Scientist: One residue stands out on this target: a tryptophan in a β-strand, with its flat ring exposed among other aromatics and lysines. The target is a bacterial member of the cold-shock DNA-binding protein family, whose exposed aromatics are well known for stacking on single-stranded nucleic acids. The question is what a small helical binder needs in order to sit there. Here are the two chains, each numbered from its first residue.

Target sequence: MWFTAVNDTRQKIRRAPASNKEYTVAQGTVKWFNAEKGFGFIAVDGGQDVFVHYTAIQMEGYKTLDQNQRVEFEIVQGQKGPQADAVRPLSS

Starting binder, 86 residues: MSAEEILKRAKKVLKDEPELVTMFKQLISAARMAASENEKKIIFEAIEDRLEELEKEKGSKKFKKLAKKFRSFMLDLAEVFGFSNQ

Folding the sequences together gives this model.
């Protein structure tokens, strides 16, 4: 079920036709976030869960996420795998 | 045994509780992000905390049986990630 539904609205690219992406903006729902430990996981719309460290959260005030919170973020590939960056509440 | 092999087994054993399969995948992903043994320990503790919360919420005999199996798989993972003195 992943990635099939999001290919249009949140891609920041002039997305090359079948080539892999270089950068991806995604939306998702926070599965859980442990503020004391400083990390959690986001269920990516149409994708697999992605790790989020509190330092990747872009919020005014304190850097925490609530279970079931809707967020917008970037998926970046690190040497240890994909993780969320630039995480912010999904605005509308 | 590799983390992928342990995950494959865990998926089969835990399939009736998809949330446990999801948590196991999350454990592996987070542990790979850890920079040190202390951070890996913290991650395992956080997953155990989540498991205890779920046991309190669900409380069924079946779920508690699966939670015990989940903990057994966590021990196997701990060896892979170096908790048992690699």
């Amino acid at each position: 079920m992943w990635f099939t539904a999001v290919n249009d609205t949140r891609q920041k690219i002039r997305r090359a036709p079948a080539s892999n992406k270089e950068y991806t903006v995604a939306q998702g729902t926070v599965k859980w976030f442990n503020a004391e430990k400083g990390f959690g996981f986001i269920a990516v719309d149409g994708g697999q869960d992605v790790f989020v460290h509190y330092t990747a959260i872009q919020m005014e005030g304190y850097k925490t996420l609530d279970q079931n919170q809707r967020v917008e973020f970037e998926i970046v590939q690190g040497q240890k795998g994909p993780q969320a960056d630039a995480v912010r509440p999904l605005s509308s | 045994m590799s983390a992928e092999e342990i995950l494959k087994r865990a998926k089969k054993v835990l399939k009736d509780e998809p949330e446990l399969v999801t948590m196991f995948k999350q454990l592996i992903s987070a542990a790979r992000m850890a920079a040190s043994e202390n951070e890996k320990k913290i991650i395992f503790e956080a997953i155990e905390d989540r498991l205890e919360e779920l046991e309190k919420e669900k409380g069924s005999k079946k779920f508690k049986k699966l939670a015990k199996k989940f903990r057994s798989f966590m021990l196997d993972l701990a060896e892979v990630f170096g908790f048992s003195n690699q």

Colleague: That tryptophan is Trp32 of the target. Bear in mind that everything we discuss, structures and outcomes alike, comes from computation; nothing has been measured at the bench.

Scientist: The first step is Met33Leu, near the end of the binder's helix 2. One greasy side chain replaces another. What happens?

Colleague: Predicted affinity increases, and leucine is carried forward. The starting design has no pose we can trust, so methionine's contacts can't be described. With leucine, the modelled complex settles, and Leu33 rests against the target's Phe51, Lys80 and Gly81. Leucine is branched and less floppy than methionine, which may make it easier to hold in one place against that surface.

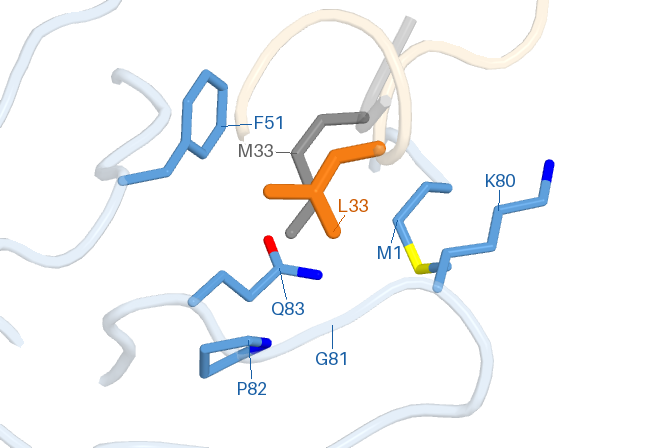
Close-up of the binder mutation Met33Leu, with the old side chain in gray, the new one in orange and target residues Met1, Phe51, Lys80, Gly81, Pro82 and Gln83 in blue. Each close-up shows one of several predicted models, with close polar atoms joined by dashes; some don't hold up in repeat predictions, and the text doesn't count them.

Scientist: Now Glu45Arg, in helix 3 of the binder. It swaps a negative side chain for a positive one.

Colleague: Predicted affinity decreases sharply, so Glu45 stays. In the best design so far, Glu45 lies against the target's Lys37, a pairing of opposite charges. Arginine leaves no reliable pose at all. The likely reason is repulsion, since arginine and Lys37 are both positive.

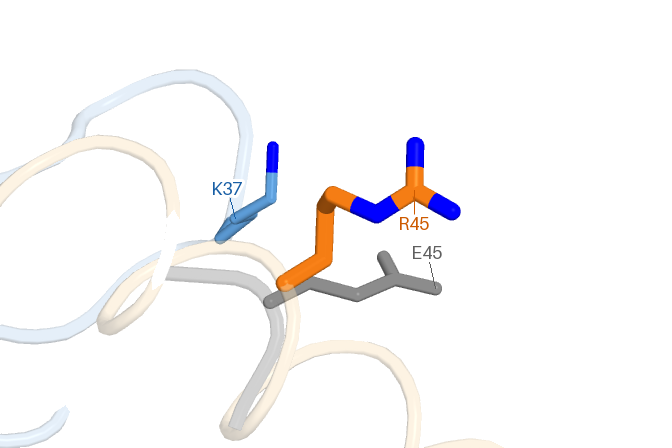
Close-up of the binder mutation Glu45Arg, with target residue Lys37.

Scientist: What about Ala35Val, in the loop between helices 2 and 3? It adds a little greasy bulk.

Colleague: Predicted affinity stays about level, and the mutation is not kept. Ala35 has no lasting contact with the target. Val35 does gain one, against the target's Arg14, but a small nonpolar group has little to offer a charged arginine, which may be why the new contact brings no visible benefit.

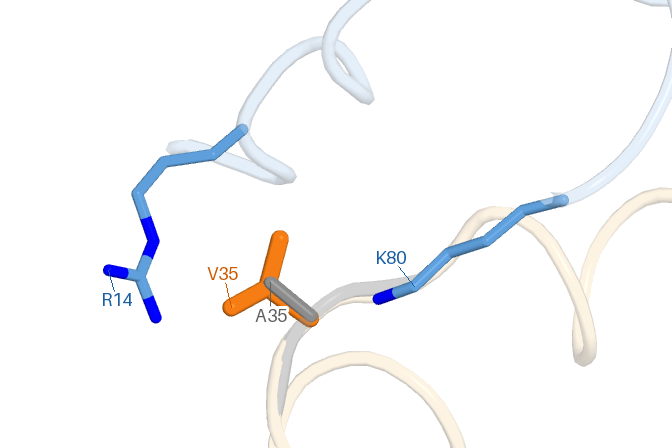
Close-up of the binder mutation Ala35Val, with the old binder laid onto the new pose and target residues Arg14 and Lys80.

Scientist: Then Ile43Tyr, in helix 3. An aromatic ring goes in where there was a branched aliphatic chain.

Colleague: There is hardly any change in predicted affinity, and Ile43 remains. Isoleucine sits against the target's Phe39; tyrosine keeps that contact and also reaches Phe51. Both side chains offer nonpolar surface to the phenylalanines, which probably explains why the exchange is tolerated. The contacts don't show why the extra reach earns nothing.

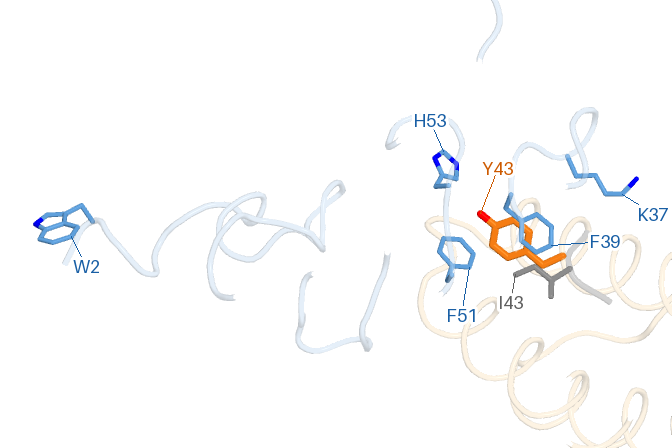
Close-up of the binder mutation Ile43Tyr, with target residues Trp2, Lys37, Phe39, Phe51 and His53.

Scientist: Back to the loop for Ala34Asp, which puts a negative charge in place of a methyl group.

Colleague: This one costs a great deal: predicted affinity decreases sharply, and Ala34 is retained. The alanine nestles against the target's Trp2. With aspartate, the predicted complex no longer holds a dependable pose. A charged group is poorly suited to a spot beside a large, mostly nonpolar ring, and that is the probable cause.

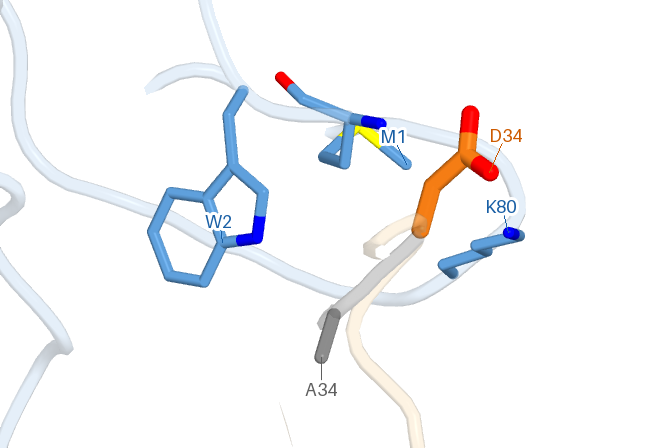
Close-up of the binder mutation Ala34Asp, with the variant laid onto the earlier design's pose and target residues Met1, Trp2 and Lys80.

Scientist: Ala46Asp makes the same exchange in helix 3. Here a target lysine is close by.

Colleague: Even so, predicted affinity decreases sharply, and the best design so far keeps Ala46. That alanine touches the target's Lys37 and Phe39. Aspartate could in principle attract Lys37, yet the modelled pose is lost. Perhaps the position has no room for a larger, charged group next to Phe39.

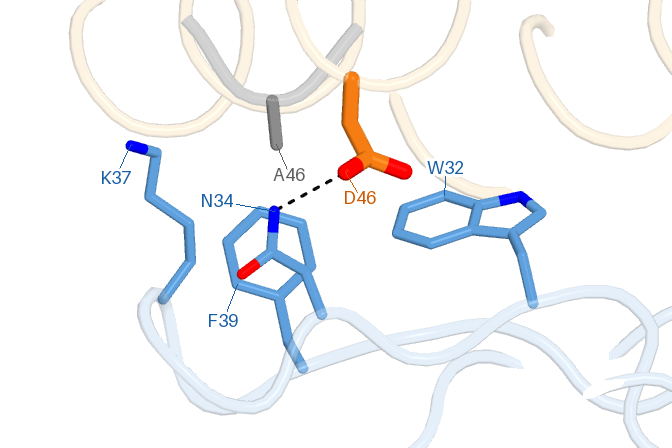
Close-up of the binder mutation Ala46Asp, with target residues Trp32, Asn34, Lys37 and Phe39.

Scientist: Gln26His, in helix 2, brings us to Trp32 itself. What does the histidine do?

Colleague: Predicted affinity increases sharply, and His26 joins the best design so far. Gln26 already hydrogen-bonds to the target's Trp32 and Asp49 while lying against Trp32 and Phe41. Histidine keeps all of that and adds packing against the target's Asp49. It can hydrogen-bond as glutamine does, but its ring is aromatic, which plausibly suits a surface built from Trp32 and Phe41.

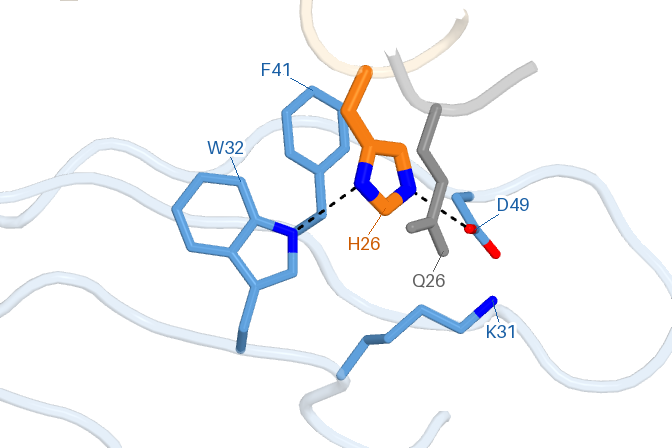
Close-up of the binder mutation Gln26His, with target residues Lys31, Trp32, Phe41 and Asp49.

Scientist: Glu39Gln, at the helix 3 end nearest the loop, keeps the size and removes the charge.

Colleague: Predicted affinity decreases sharply, so Glu39 stays. Its side chain hydrogen-bonds to the backbone of the target's Arg14 and leans on Ile13. Gln39 keeps no lasting contact with the target. Since the two side chains are nearly the same size, the missing negative charge is the natural suspect, in a neighborhood that includes the positive Arg14.

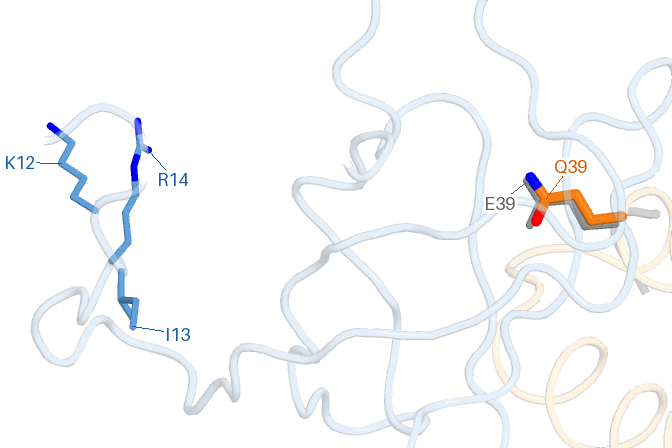
Close-up of the binder mutation Glu39Gln, with target residues Lys12, Ile13 and Arg14.

Scientist: Arg32Glu, in helix 2, reverses a charge close to the target's Lys80. On paper, glutamate should like a lysine.

Colleague: On paper, yes, but predicted affinity decreases sharply and Arg32 is kept. Both arginine and glutamate only graze Lys80, so the expected attraction never becomes a solid contact. The neighboring Leu33 also loses its packing on the target's Gly81. That seems a small loss for so large a drop, and the contacts don't account for the rest.

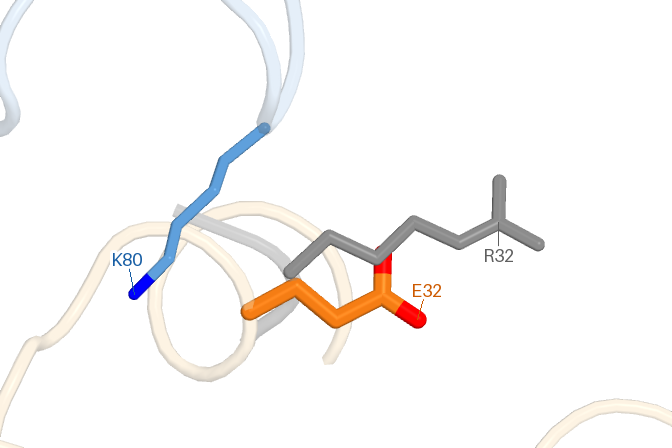
Close-up of the binder mutation Arg32Glu, with target residue Lys80.

Scientist: Position 46 again, this time Ala46Gly. Glycine usually loosens a helix, and it strips away the last bit of side chain.

Colleague: Predicted affinity increases, and Gly46 is carried forward. Its own contacts thin out to light touches on the target's Asn34, Lys37 and Phe39. Around it, though, the binder gains: Glu39 packs against the target's Trp2, Glu45 against Lys37, and the binder's Asp49 hydrogen-bonds to Asn34. Taking away bulk may let the helix sit better, which also fits the poor result with the larger aspartate.

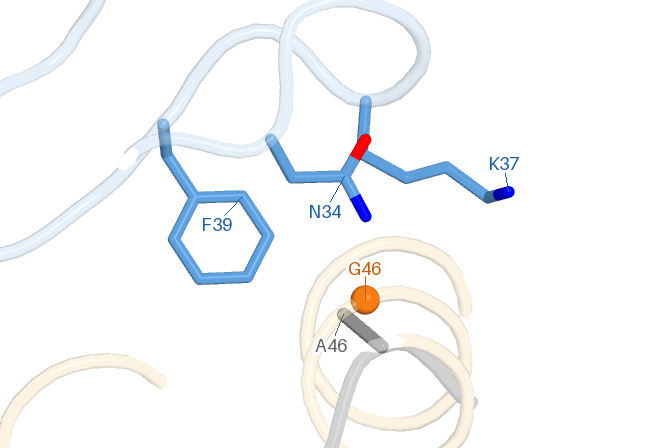
Close-up of the binder mutation Ala46Gly, with target residues Asn34, Lys37 and Phe39.

Scientist: Lys12Arg, in helix 1, trades one positive side chain for another.

Colleague: Predicted affinity is essentially unchanged, and Lys12 stays. Neither side chain has a lasting contact with the target, and the charge is the same, so little difference is to be expected. In the model, Leu33 loses a contact with the target's Trp2 and Glu39 one with Met1, without any clear effect on the outcome.

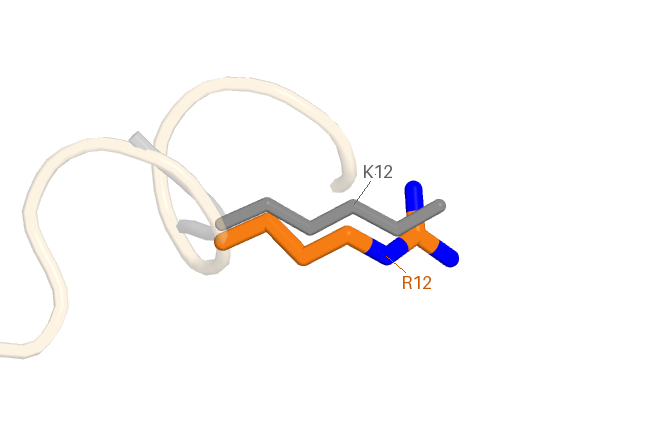
Close-up of the binder mutation Lys12Arg, with no target residue close enough to be drawn.

Scientist: Met23Leu, in helix 2, is another methionine-to-leucine swap. Does it matter here?

Colleague: It does: predicted affinity increases, and Leu23 enters the best design so far. Met23 makes no steady contact, whereas Leu23 packs against the target's Trp32. There is a price elsewhere, as Leu33 lets go of Trp2, and Glu39 loses its contact with Met1 and its hydrogen bond to the backbone of Trp2. The net gain suggests that a nonpolar contact on Trp32 outweighs those losses.

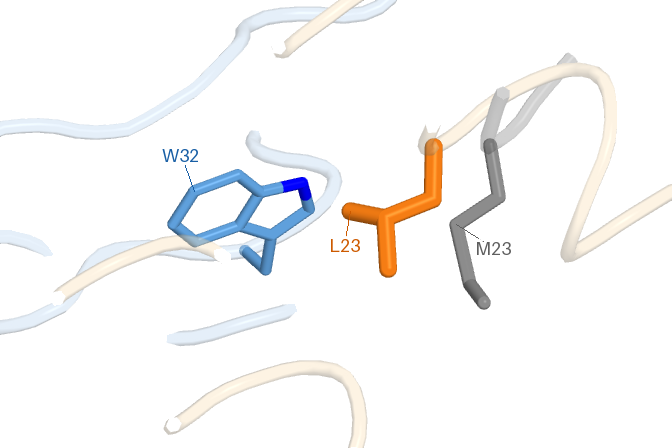
Close-up of the binder mutation Met23Leu, with target residue Trp32.

Scientist: Ile42Val, in helix 3, trims a single carbon from a greasy side chain.

Colleague: Predicted affinity barely moves, and Ile42 remains. Both versions rest against the target's Lys37. They are similar in shape and equally nonpolar, so it makes sense that the model hardly distinguishes them.

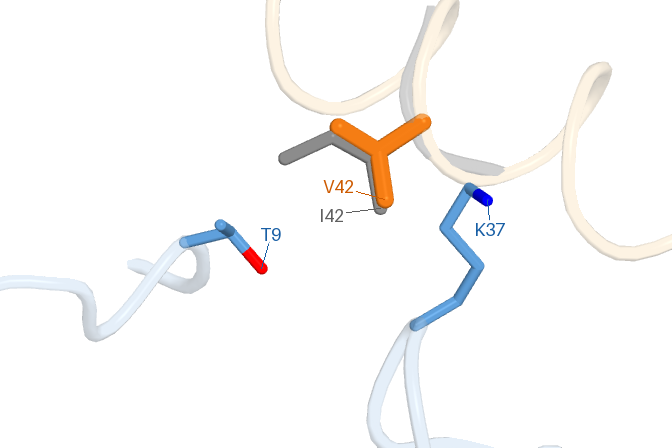
Close-up of the binder mutation Ile42Val, with target residues Thr9 and Lys37.

Scientist: Arg50Ile, further along helix 3, replaces a long positive side chain with a nonpolar one. Trp32 is nearby again.

Colleague: Predicted affinity decreases sharply, and Arg50 is retained. Arginine and isoleucine both pack on the target's Trp32, so that contact alone doesn't explain the drop. What does change is the pose, which shifts as a whole. Losing the positive charge may be part of it, but the contacts don't settle the matter.

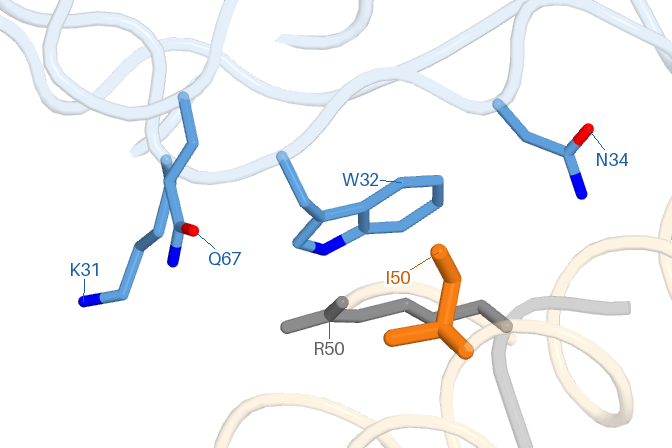
Close-up of the binder mutation Arg50Ile, with target residues Lys31, Trp32, Asn34 and Gln67.

Scientist: Ile43Gln returns to the position where tyrosine was tried. Now the side chain is polar.

Colleague: Predicted affinity decreases sharply, so Ile43 stays. In the best design so far it packs against the target's Phe39 and Phe51. With glutamine, the model finds no pose worth trusting. A polar amide is a poor match for two phenylalanines, which agrees with tyrosine, largely aromatic, being tolerated here.

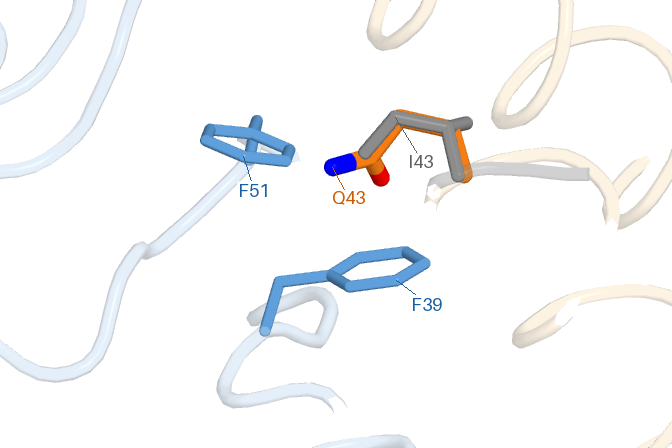
Close-up of the binder mutation Ile43Gln, with the variant laid onto the earlier design's pose and target residues Phe39 and Phe51.

Scientist: And Leu23Lys, which puts a positive charge where leucine meets Trp32?

Colleague: Predicted affinity decreases sharply, and Leu23 is kept. Its packing on the target's Trp32 disappears along with any reliable pose. The probable reason is that a charged side chain gives up the nonpolar contact leucine makes with the ring.

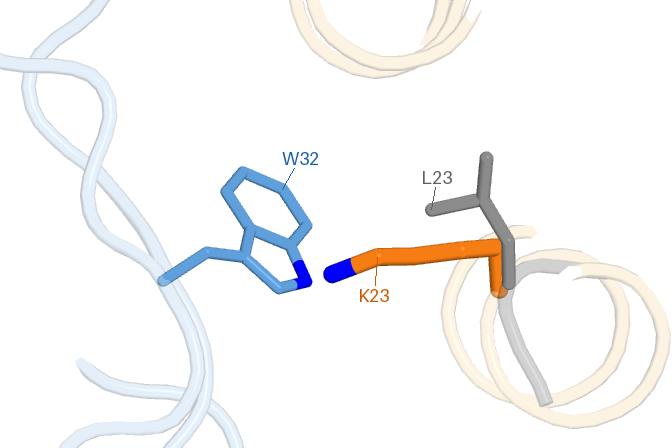
Close-up of the binder mutation Leu23Lys, with the variant laid onto the earlier design's pose and target residue Trp32.

Scientist: Which design does that leave on top?

Colleague: The one reached with Met23Leu. It carries Met33Leu, Gln26His, Ala46Gly and Met23Leu together, and its predicted affinity increases sharply over the starting design. Its modelled interface is also confident, which the starting one is not.

Final binder: MSAEEILKRAKKVLKDEPELVTLFKHLISAARLAASENEKKIIFEGIEDRLEELEKEKGSKKFKKLAKKFRSFMLDLAEVFGFSNQ

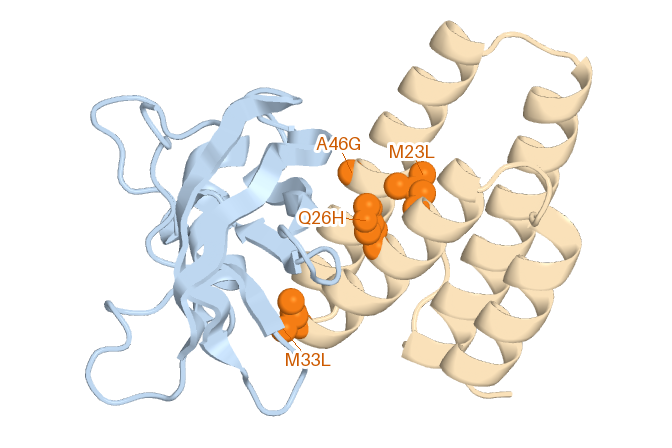
The whole final complex, with the target in pale blue, the binder in pale orange and the side chains that differ from the start as orange spheres.

Scientist: So what does this target want from a binder?

Colleague: The predictions favor two helices laid across the aromatic strands. From helix 2, position 23 wants a nonpolar side chain on Trp32, with leucine ahead of methionine and lysine to be avoided. Position 26 favors histidine, which hydrogen-bonds to Trp32 and the target's Asp49 and packs on Trp32 and Phe41. Leucine suits position 33, against Phe51, Lys80 and Gly81.

From helix 3, position 43 should stay nonpolar or aromatic to meet Phe39 and Phe51; glutamine fails there in the model. Position 42 accepts isoleucine or valine beside Lys37. Position 46 should be as small as possible. Glutamate is favored at 45, near Lys37, and at 39, where even the neutral look-alike does badly. The binder's Asp49 forms a salt bridge with Lys37 and a hydrogen bond to Asn34, though it also sits close to the target's Glu36, and no mutation tests it.

Scientist: And what should a designer avoid?

Colleague: Avoid a positive charge facing Lys37, and polar or charged groups set against the aromatics without a partner. Ala34, beside Trp2, is better left small and uncharged. Don't assume that opposite charges will always help, either: Arg32Glu and Ala46Asp both place a negative group near a lysine, and both are predicted to weaken binding. Arginine is favored at 32 and 50, but the reasons there remain uncertain.